Engineer: The target is an HK97 gp10 family phage protein from Actinoplanes.

Target sequence: MDELRIDTTEVGKLAAQIDHAVEVLPREIRAVVQRGAFNIKRDAQKRIGRGPYLPAYARSISYDSRETPTGAWAEIGPDKDRPQGPLGNILEYGSPGRAPIPHLAPALAAEAPRFEKALEDVVLKALGL

Starting minibinder: SPNDPRFELINPGQGNEDPDRILIRLAVTVANVLHMMVDKLDEIRDVAARDGVPIEEAIRRVV

The predicted pose of the binder on its target:
């Protein structure tokens, strides 16, 4: 009896889909990461707001993002080199005599489900599913 | 988990290069997103078995 023949057409198609996905995913991941970073920045700025003691802090919140050969990353937060930027930790967590004004943690929590869905959509599209 | 995308708030002294800086890090690799598909592929297989349909149709029903 001949050896069981496995249908190599479907395996070859899957391998091509994965090869294509690996080629396009870093750029697509970067786009998702950049949008997530922007959304978090905007949400954190809204949550902290502007007050008589914080005329510049919200504008200190910025992001940076990069594509790498294997994916992408971003960092979001107050820039310590901008006016009021160093206040971030005290504002988020409070101090003796100052109640916390959470803005970064809640912005991350609000974005997380949208970010995960966006990543899922990109990988499904890249695989042709 | 190293298999999952990272969504984390980094406080002072928690492994960033500037311990006085609070920041959020998003970090995602190709491996992370492909790993996310493991659960999706299991769901597609379960739908195909449950509904008695070809994989292509199960994909449409899940995705």
């Amino acid at each position: 009896m001949d050896e069981l023949r496995i249908d190599t057409t479907e395996v070859g198609k899957l391998a091509a889909q994965i090869d294509h996905a690996v080629e396009v995913l870093p750029r697509e991941i970067r786009a998702v990461v950049q949008r997530g970073a922007f959304n978090i920045k905007r949400d954190a700025q809204k949550r902290i707001g502007r007050g008589p003691y914080l005329p510049a802090y919200a504008r200190s919140i910025s992001y940076d993002s990069r594509e790498t050969p294997t994916g992408a990353w971003a960092e979001i937060g107050p820039d310590k080199d901008r006016p009021q930027g160093p206040l971030g930790n005290i504002l988020e967590y409070g101090s003796p005599g100052r109640a916390p004004i959470p803005h970064l943690a809640p912005a991350l929590a609000a974005e997380a489900p949208r970010f995960e869905k966006a990543l899922e959509d990109v990988v499904l599209k890249a695989l042709g599913l | 988990s190293p298999n999952d995308p990272r969504f984390e708030l980094i406080n002072p002294g928690q492994g960033n290069e500037d311990p006085d800086r609070i920041l959020i890090r998003l970090a995602v690799t190709v491996a992370n997103v492909l790993h996310m598909m493991v659960d999706k592929l299991d769901e597609i297989r379960d739908v195909a078995a449950r509904d008695g349909v070809p994989i292509e149709e199960a994909i449409r029903r899940v995705v």

Analyst: Every structure and binding outcome here is predicted by computation rather than measured.

Engineer: The first mutant changes binder arginine 25 to glutamine, in the second strand. The arginine only grazes target Ala74 and Glu75. What happens?

Analyst: Predicted affinity holds steady. Glutamine forms a hydrogen bond to target Glu75, with no apparent net benefit, so the starting design remains the current lead.

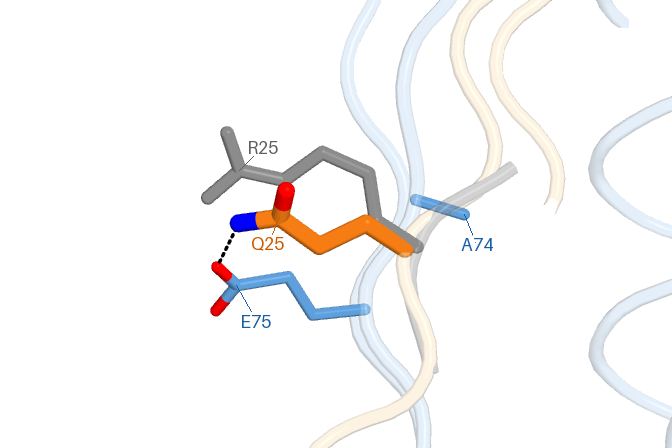
Arginine 25 to glutamine beside target Ala74 and Glu75, with the old side chain gray, the new one orange and target residues blue. These views use one predicted model apiece and draw its polar contacts as dashes; only those that persist from model to model count as bonds in the text.

Engineer: Binder Ile22, in a loop, nestles among target Pro78, Gly88, Asn89, Glu92, Tyr93 and Leu104. What about isoleucine 22 to valine?

Analyst: It scores about level and is not kept. Valine loses target Glu92 but reaches the rest, so a slightly smaller hydrophobic group seems sufficient.

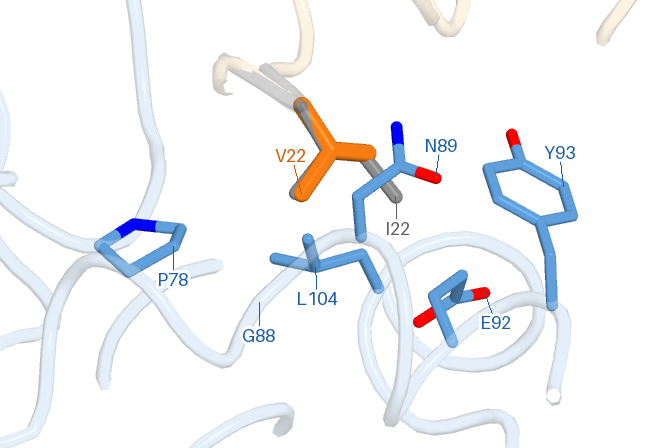
Isoleucine 22 to valine among target Pro78, Gly88, Asn89, Glu92, Tyr93 and Leu104.

Engineer: Now combine isoleucine 22 to leucine, leucine 26 to valine and proline 54 to serine. Binder Leu26, in the second strand, touches target Gly36, Ile40, Ile76 and Phe115; Pro54, in a loop, has no lasting target contact.

Analyst: Predicted binding is much the same, and the lead stands. Leucine preserves position 22's contacts, and the serine stays off the interface. Valine retains only target Phe115 and the backbone hydrogen bond to target Ala74, which may be enough.

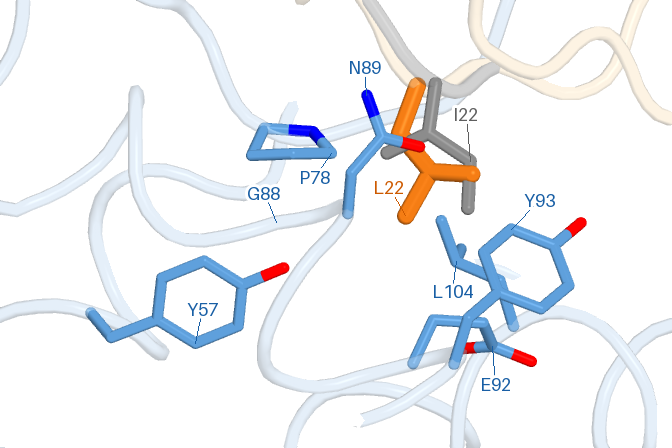
Isoleucine 22 to leucine among target Tyr57, Pro78, Gly88, Asn89, Glu92, Tyr93 and Leu104.

Engineer: And isoleucine 59 to valine, where the binder's second helix meets target Leu129?

Analyst: Predicted affinity hardly moves, so isoleucine stays. Valine still reaches target Leu129, suggesting the extra carbon is dispensable.

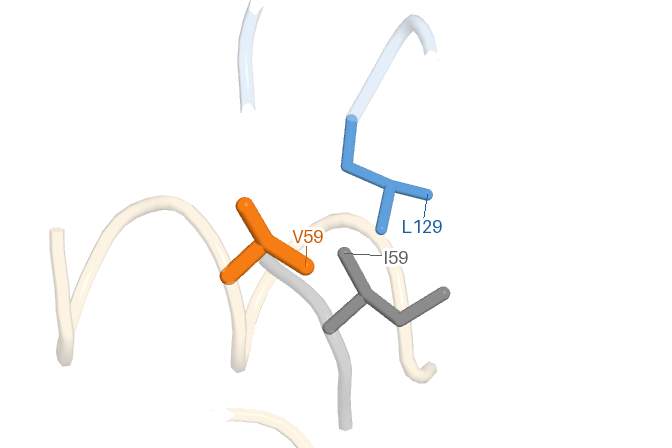
Isoleucine 59 to valine beside target Leu129.

Engineer: Take asparagine 11 to isoleucine, isoleucine 24 to arginine and valine 33 to serine. Binder Asn11 hydrogen-bonds from a loop to target Tyr93. Binder Ile24, in the second strand, contacts target Ile40, Ile76, Leu104 and Leu108. Binder Val33, in the first helix, meets target Leu25, Ile29, Leu119 and Val123.

Analyst: Predicted affinity falls sharply, and the mutant is dropped. No reliable bound arrangement emerges. Putting a charge and a hydroxyl into hydrophobic patches is probably costly, and isoleucine cannot make the asparagine's hydrogen bond, but the effects cannot be separated.

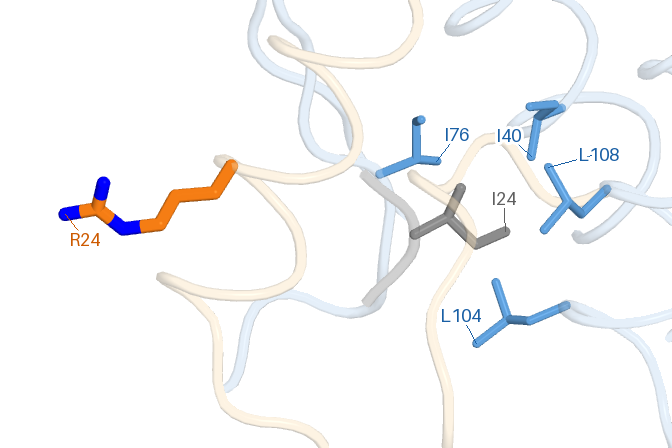
Isoleucine 24 to arginine, overlaid on the earlier design's pose, with target Ile40, Ile76, Leu104 and Leu108.

Engineer: What of leucine 23 to phenylalanine? This second-strand binder residue rests against target Glu75.

Analyst: The mutant is predicted to bind about as well, leaving the lead unchanged. The ring also rests against target Glu75, apparently fitting without adding anything.

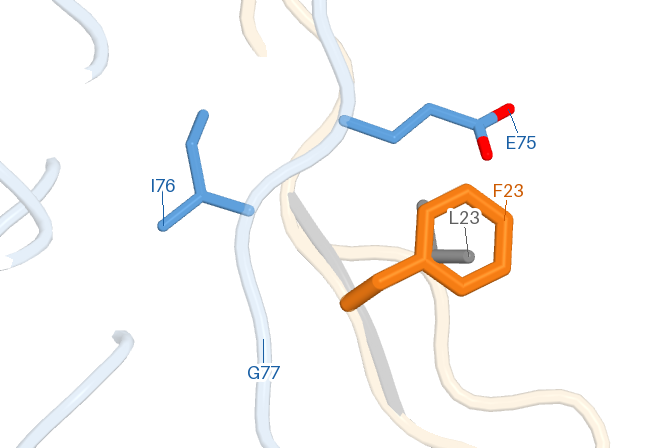
Leucine 23 to phenylalanine near target Glu75, Ile76 and Gly77.

Engineer: In the binder's first strand, Phe7 touches target Phe115 and Glu116. How does phenylalanine 7 to leucine fare?

Analyst: Predicted affinity rises, and this becomes the current lead. Leucine keeps target Phe115 and trades Glu116 for Leu108 and Ala112. The branched side chain probably fits this hydrophobic stretch of helix better than a flat ring.

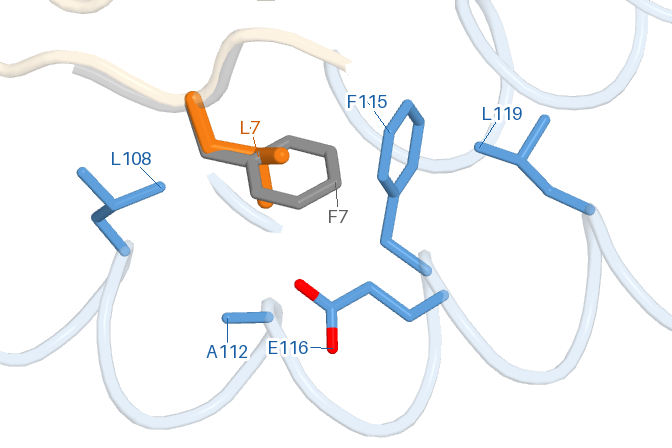
Phenylalanine 7 to leucine near target Leu108, Ala112, Phe115, Glu116 and Leu119.

Engineer: Consider leucine 23 to tyrosine, leucine 26 to isoleucine and alanine 27 to glutamate, all in the second strand. Binder Leu23 meets target Glu75, Leu26 meets the patch around target Ile76 and Phe115, and Ala27 skims target Ala72 and Trp73.

Analyst: This scores above the current lead and takes its place. Tyrosine stays against target Glu75. Isoleucine exchanges target Gly36 and Ile40 for target Val33, while the glutamate lies against target Trp73. Binder Arg25 also settles against target Trp73 and Glu75. Isoleucine's preference for strands and the added coverage could both contribute, but no replacement can take sole credit.

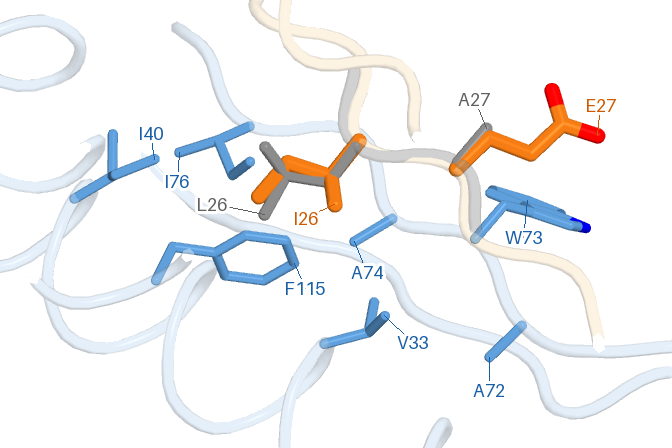
Leucine 26 to isoleucine and alanine 27 to glutamate, with target Val33, Ile40, Ala72, Trp73, Ala74, Ile76 and Phe115.

Engineer: What about asparagine 11 to threonine, isoleucine 26 to glycine and leucine 34 to alanine? Binder Asn11 bonds to target Tyr93, Ile26 touches target Val33, Ile76 and Phe115, and Leu34, in the first helix, touches target Val22.

Analyst: Together they are expected to hurt, and none is kept. The binder shifts position. Threonine touches target Tyr93 without the hydrogen bond, alanine only brushes target Ile18 and Asp19, and glycine retains just its backbone bond. Emptying a hydrophobic site and loosening the strand plausibly contribute.

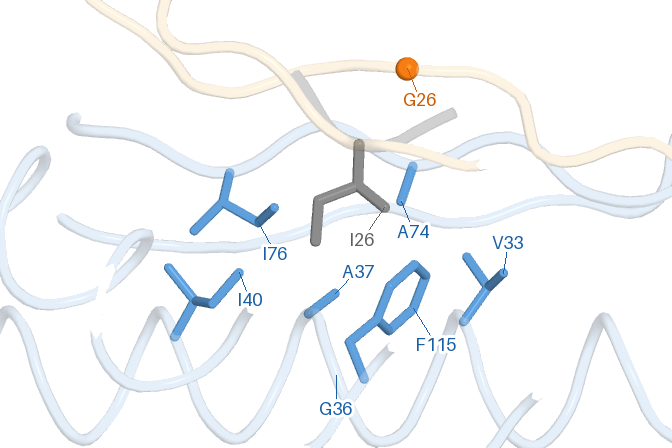
Isoleucine 26 to glycine, with target Val33, Gly36, Ala37, Ile40, Ala74, Ile76 and Phe115.

Engineer: Binder Lys40, in the first helix, forms a salt bridge with target Glu120 and touches target Leu124 and Leu127. What does lysine 40 to glutamate do?

Analyst: Predicted affinity decreases, so lysine stays. The replacement sets a negative charge near target Glu120, probably turning attraction into repulsion.

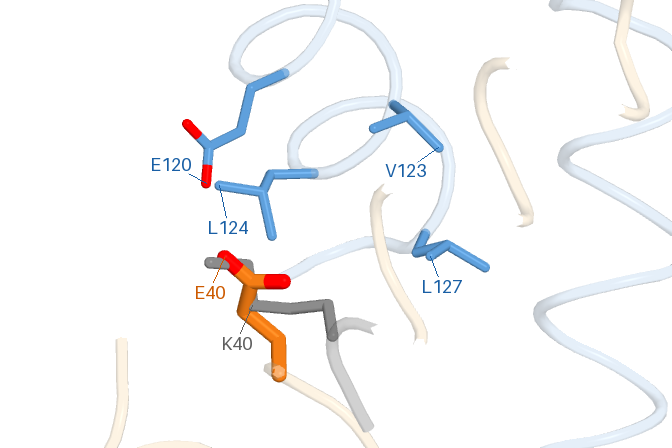
Lysine 40 to glutamate near target Glu120, Val123, Leu124 and Leu127.

Engineer: Next come glutamate 8 to arginine, leucine 9 to phenylalanine and isoleucine 26 to aspartate. In the binder's first strand, Glu8 grazes target Leu108 and Leu9 contacts target Ala105; Ile26 occupies its hydrophobic patch.

Analyst: The mutant is predicted to bind worse and is set aside. It docks differently: arginine has no stable partner, phenylalanine meets target Leu119, and aspartate lies against target Trp73, losing the backbone bond to Ala74. The hydrophobic patch may reject a charge, though the other replacements could share the blame.

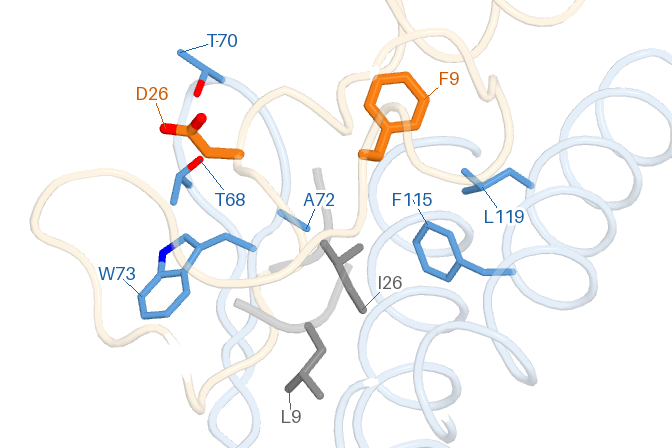
Isoleucine 26 to aspartate and leucine 9 to phenylalanine, with the old binder overlaid on the new pose, near target Thr68, Thr70, Ala72, Trp73, Phe115 and Leu119.

Engineer: Suppose we have asparagine 11 to threonine, asparagine 16 to glycine and isoleucine 26 to valine. Binder Asn11 and Ile26 have the partners just described, and Asn16, in a loop, has no regular one.

Analyst: It scores alongside the current lead without displacing it. Threonine again lacks the hydrogen bond to target Tyr93, so that bond looks optional. Glycine stays clear of the target. Valine keeps target Val33, Phe115 and the backbone bond, reinforcing the idea that position 26 accepts various branched hydrophobic residues.

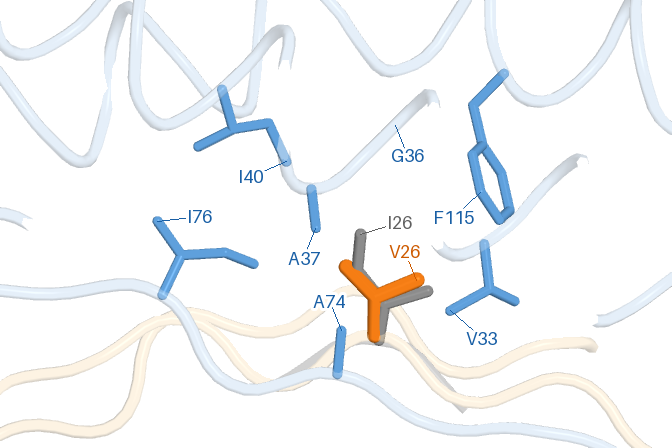
Isoleucine 26 to valine, with target Val33, Gly36, Ala37, Ile40, Ala74, Ile76 and Phe115.

Engineer: And glutamate 8 to phenylalanine alone, where the binder makes only glancing contact with target Leu108?

Analyst: Predicted affinity decreases steeply, so glutamate stays. The ring likewise only skims target Leu108. Some contacts along the binder's first helix rearrange, but they do not explain so large a loss.

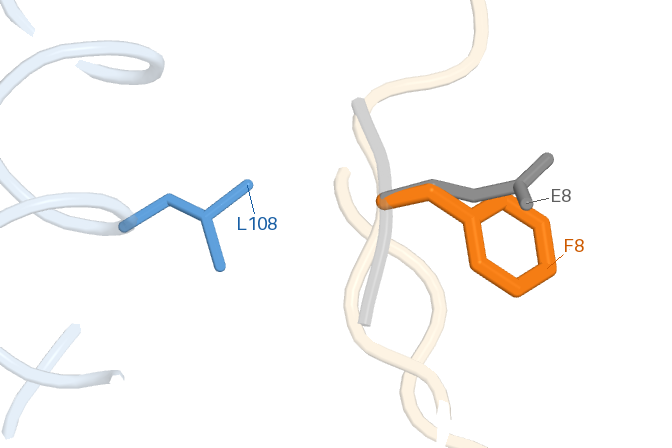
Glutamate 8 to phenylalanine beside target Leu108.

Engineer: Binder Val28, in the second strand, sits among target Ile29, Val33, Phe115 and Leu119. How about valine 28 to phenylalanine?

Analyst: That scores below the current lead and is discarded. The backbone bond to target Ala72 survives, and the ring touches Phe115 and Leu119, but target Ile29 and Val33 are lost. It is probably too bulky to sit where valine does.

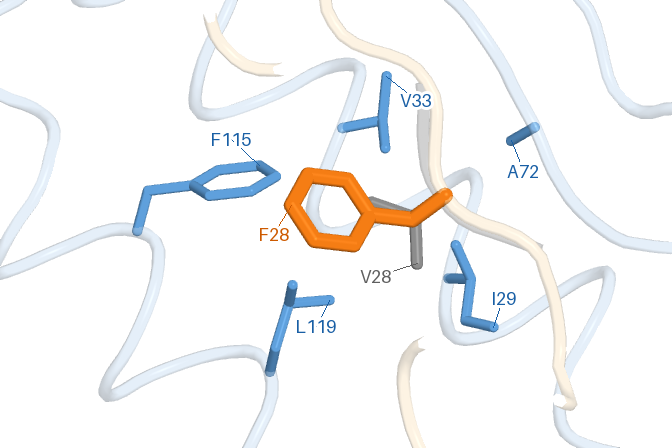
Valine 28 to phenylalanine among target Ile29, Val33, Ala72, Phe115 and Leu119.

Engineer: Now leucine 9 to alanine, isoleucine 22 to leucine and leucine 41 to phenylalanine. Binder Leu9 touches target Ala105, Ile22 sits by target Tyr93 and Leu104, and Leu41, in the first helix, meets target Leu127.

Analyst: The combination is expected to hurt badly and is not adopted. Alanine loses hold of the target, phenylalanine only brushes target Leu127 and Leu129, and binder Asn11 and Pro12 lose their links to target Tyr93 and Asn89. Leucine at 22 keeps its contacts and was tolerated earlier, so suspicion falls on positions 9 and 41.

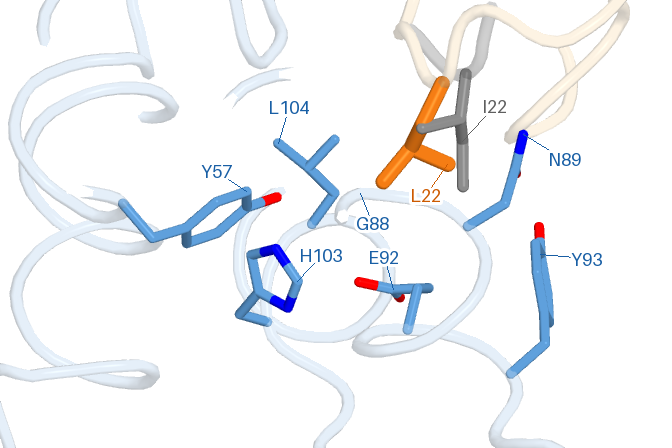
Isoleucine 22 to leucine among target Tyr57, Gly88, Asn89, Glu92, Tyr93, His103 and Leu104.

Engineer: What about aspartate 42 to asparagine? This first-helix binder residue has no persistent target contact.

Analyst: Predicted affinity increases, making this the current lead. Asparagine also stays off the target, although binder Ile26 gains target Gly36 and Ala37. Removing a negative charge may act indirectly; the contacts give no clear explanation.

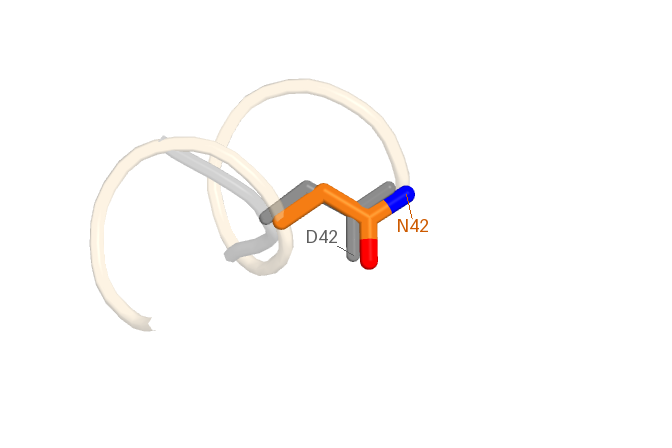
Aspartate 42 to asparagine, with no target residue near enough to draw.

Engineer: And valine 28 to alanine, in the pocket lined by target Ile29, Val33, Phe115 and Leu119?

Analyst: Predicted affinity falls, and valine stays. Alanine keeps the backbone bond, but its side chain reaches only target Leu119, probably leaving a cavity. With phenylalanine also scoring below valine, this pocket appears selective for size.

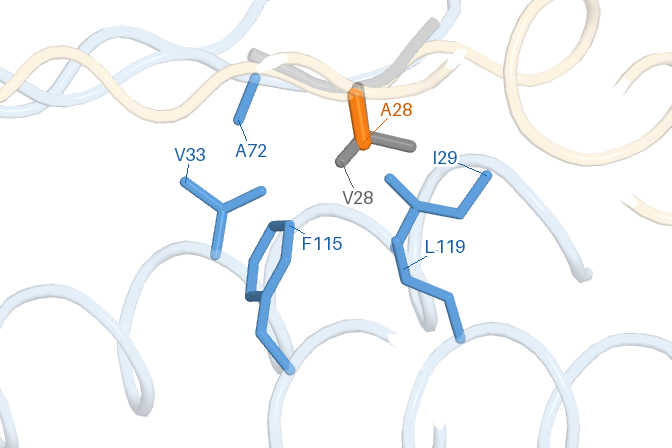
Valine 28 to alanine among target Ile29, Val33, Ala72, Phe115 and Leu119.

Engineer: Which design is best overall?

Analyst: The one carrying phenylalanine 7 to leucine, leucine 23 to tyrosine, leucine 26 to isoleucine, alanine 27 to glutamate and aspartate 42 to asparagine. It is predicted to bind far better than the start, with a confidently modelled interface.

Final sequence: SPNDPRLELINPGQGNEDPDRIYIRIEVTVANVLHMMVDKLNEIRDVAARDGVPIEEAIRRVV

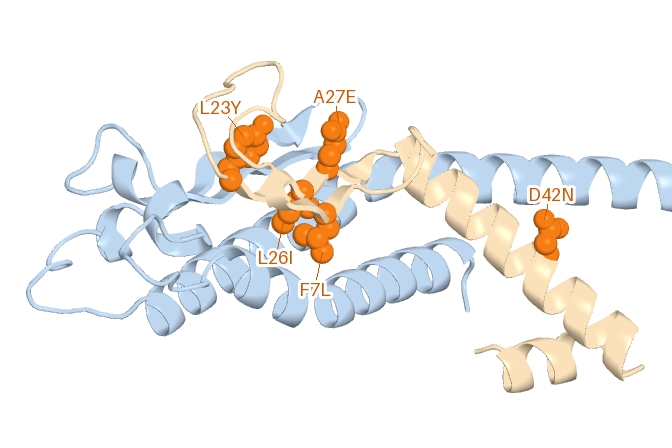
The final complex, with the target pale blue, the binder pale orange and side chains differing from the start as orange spheres.

Engineer: So what does this target want from a binder?

Analyst: The predictions favor a strand paired with the target's own, with binder positions 24, 26 and 28 making backbone hydrogen bonds to target Ile76, Ala74 and Ala72. Their side chains should be branched and hydrophobic: isoleucine at 24, isoleucine or a similar residue at 26, and valine at 28. On the strand's other face, binder Tyr23, Arg25 and Glu27 cover target Glu75 and Trp73.

Around that strand, the predictions favor leucine at binder position 7 against target Leu108, Ala112 and Phe115, an aliphatic residue at 22, and a positive charge at 40 facing target Glu120. The best design also keeps hydrophobic contacts through binder positions 9, 30, 33, 36, 37 and 41, and has asparagine at 42.

They argue against phenylalanine at binder position 8, alanine or phenylalanine at 28, and glutamate at 40. Less certainly, since the evidence comes from combined replacements, they also disfavor charged or polar groups at 24, 26 and 33, and glycine at 26.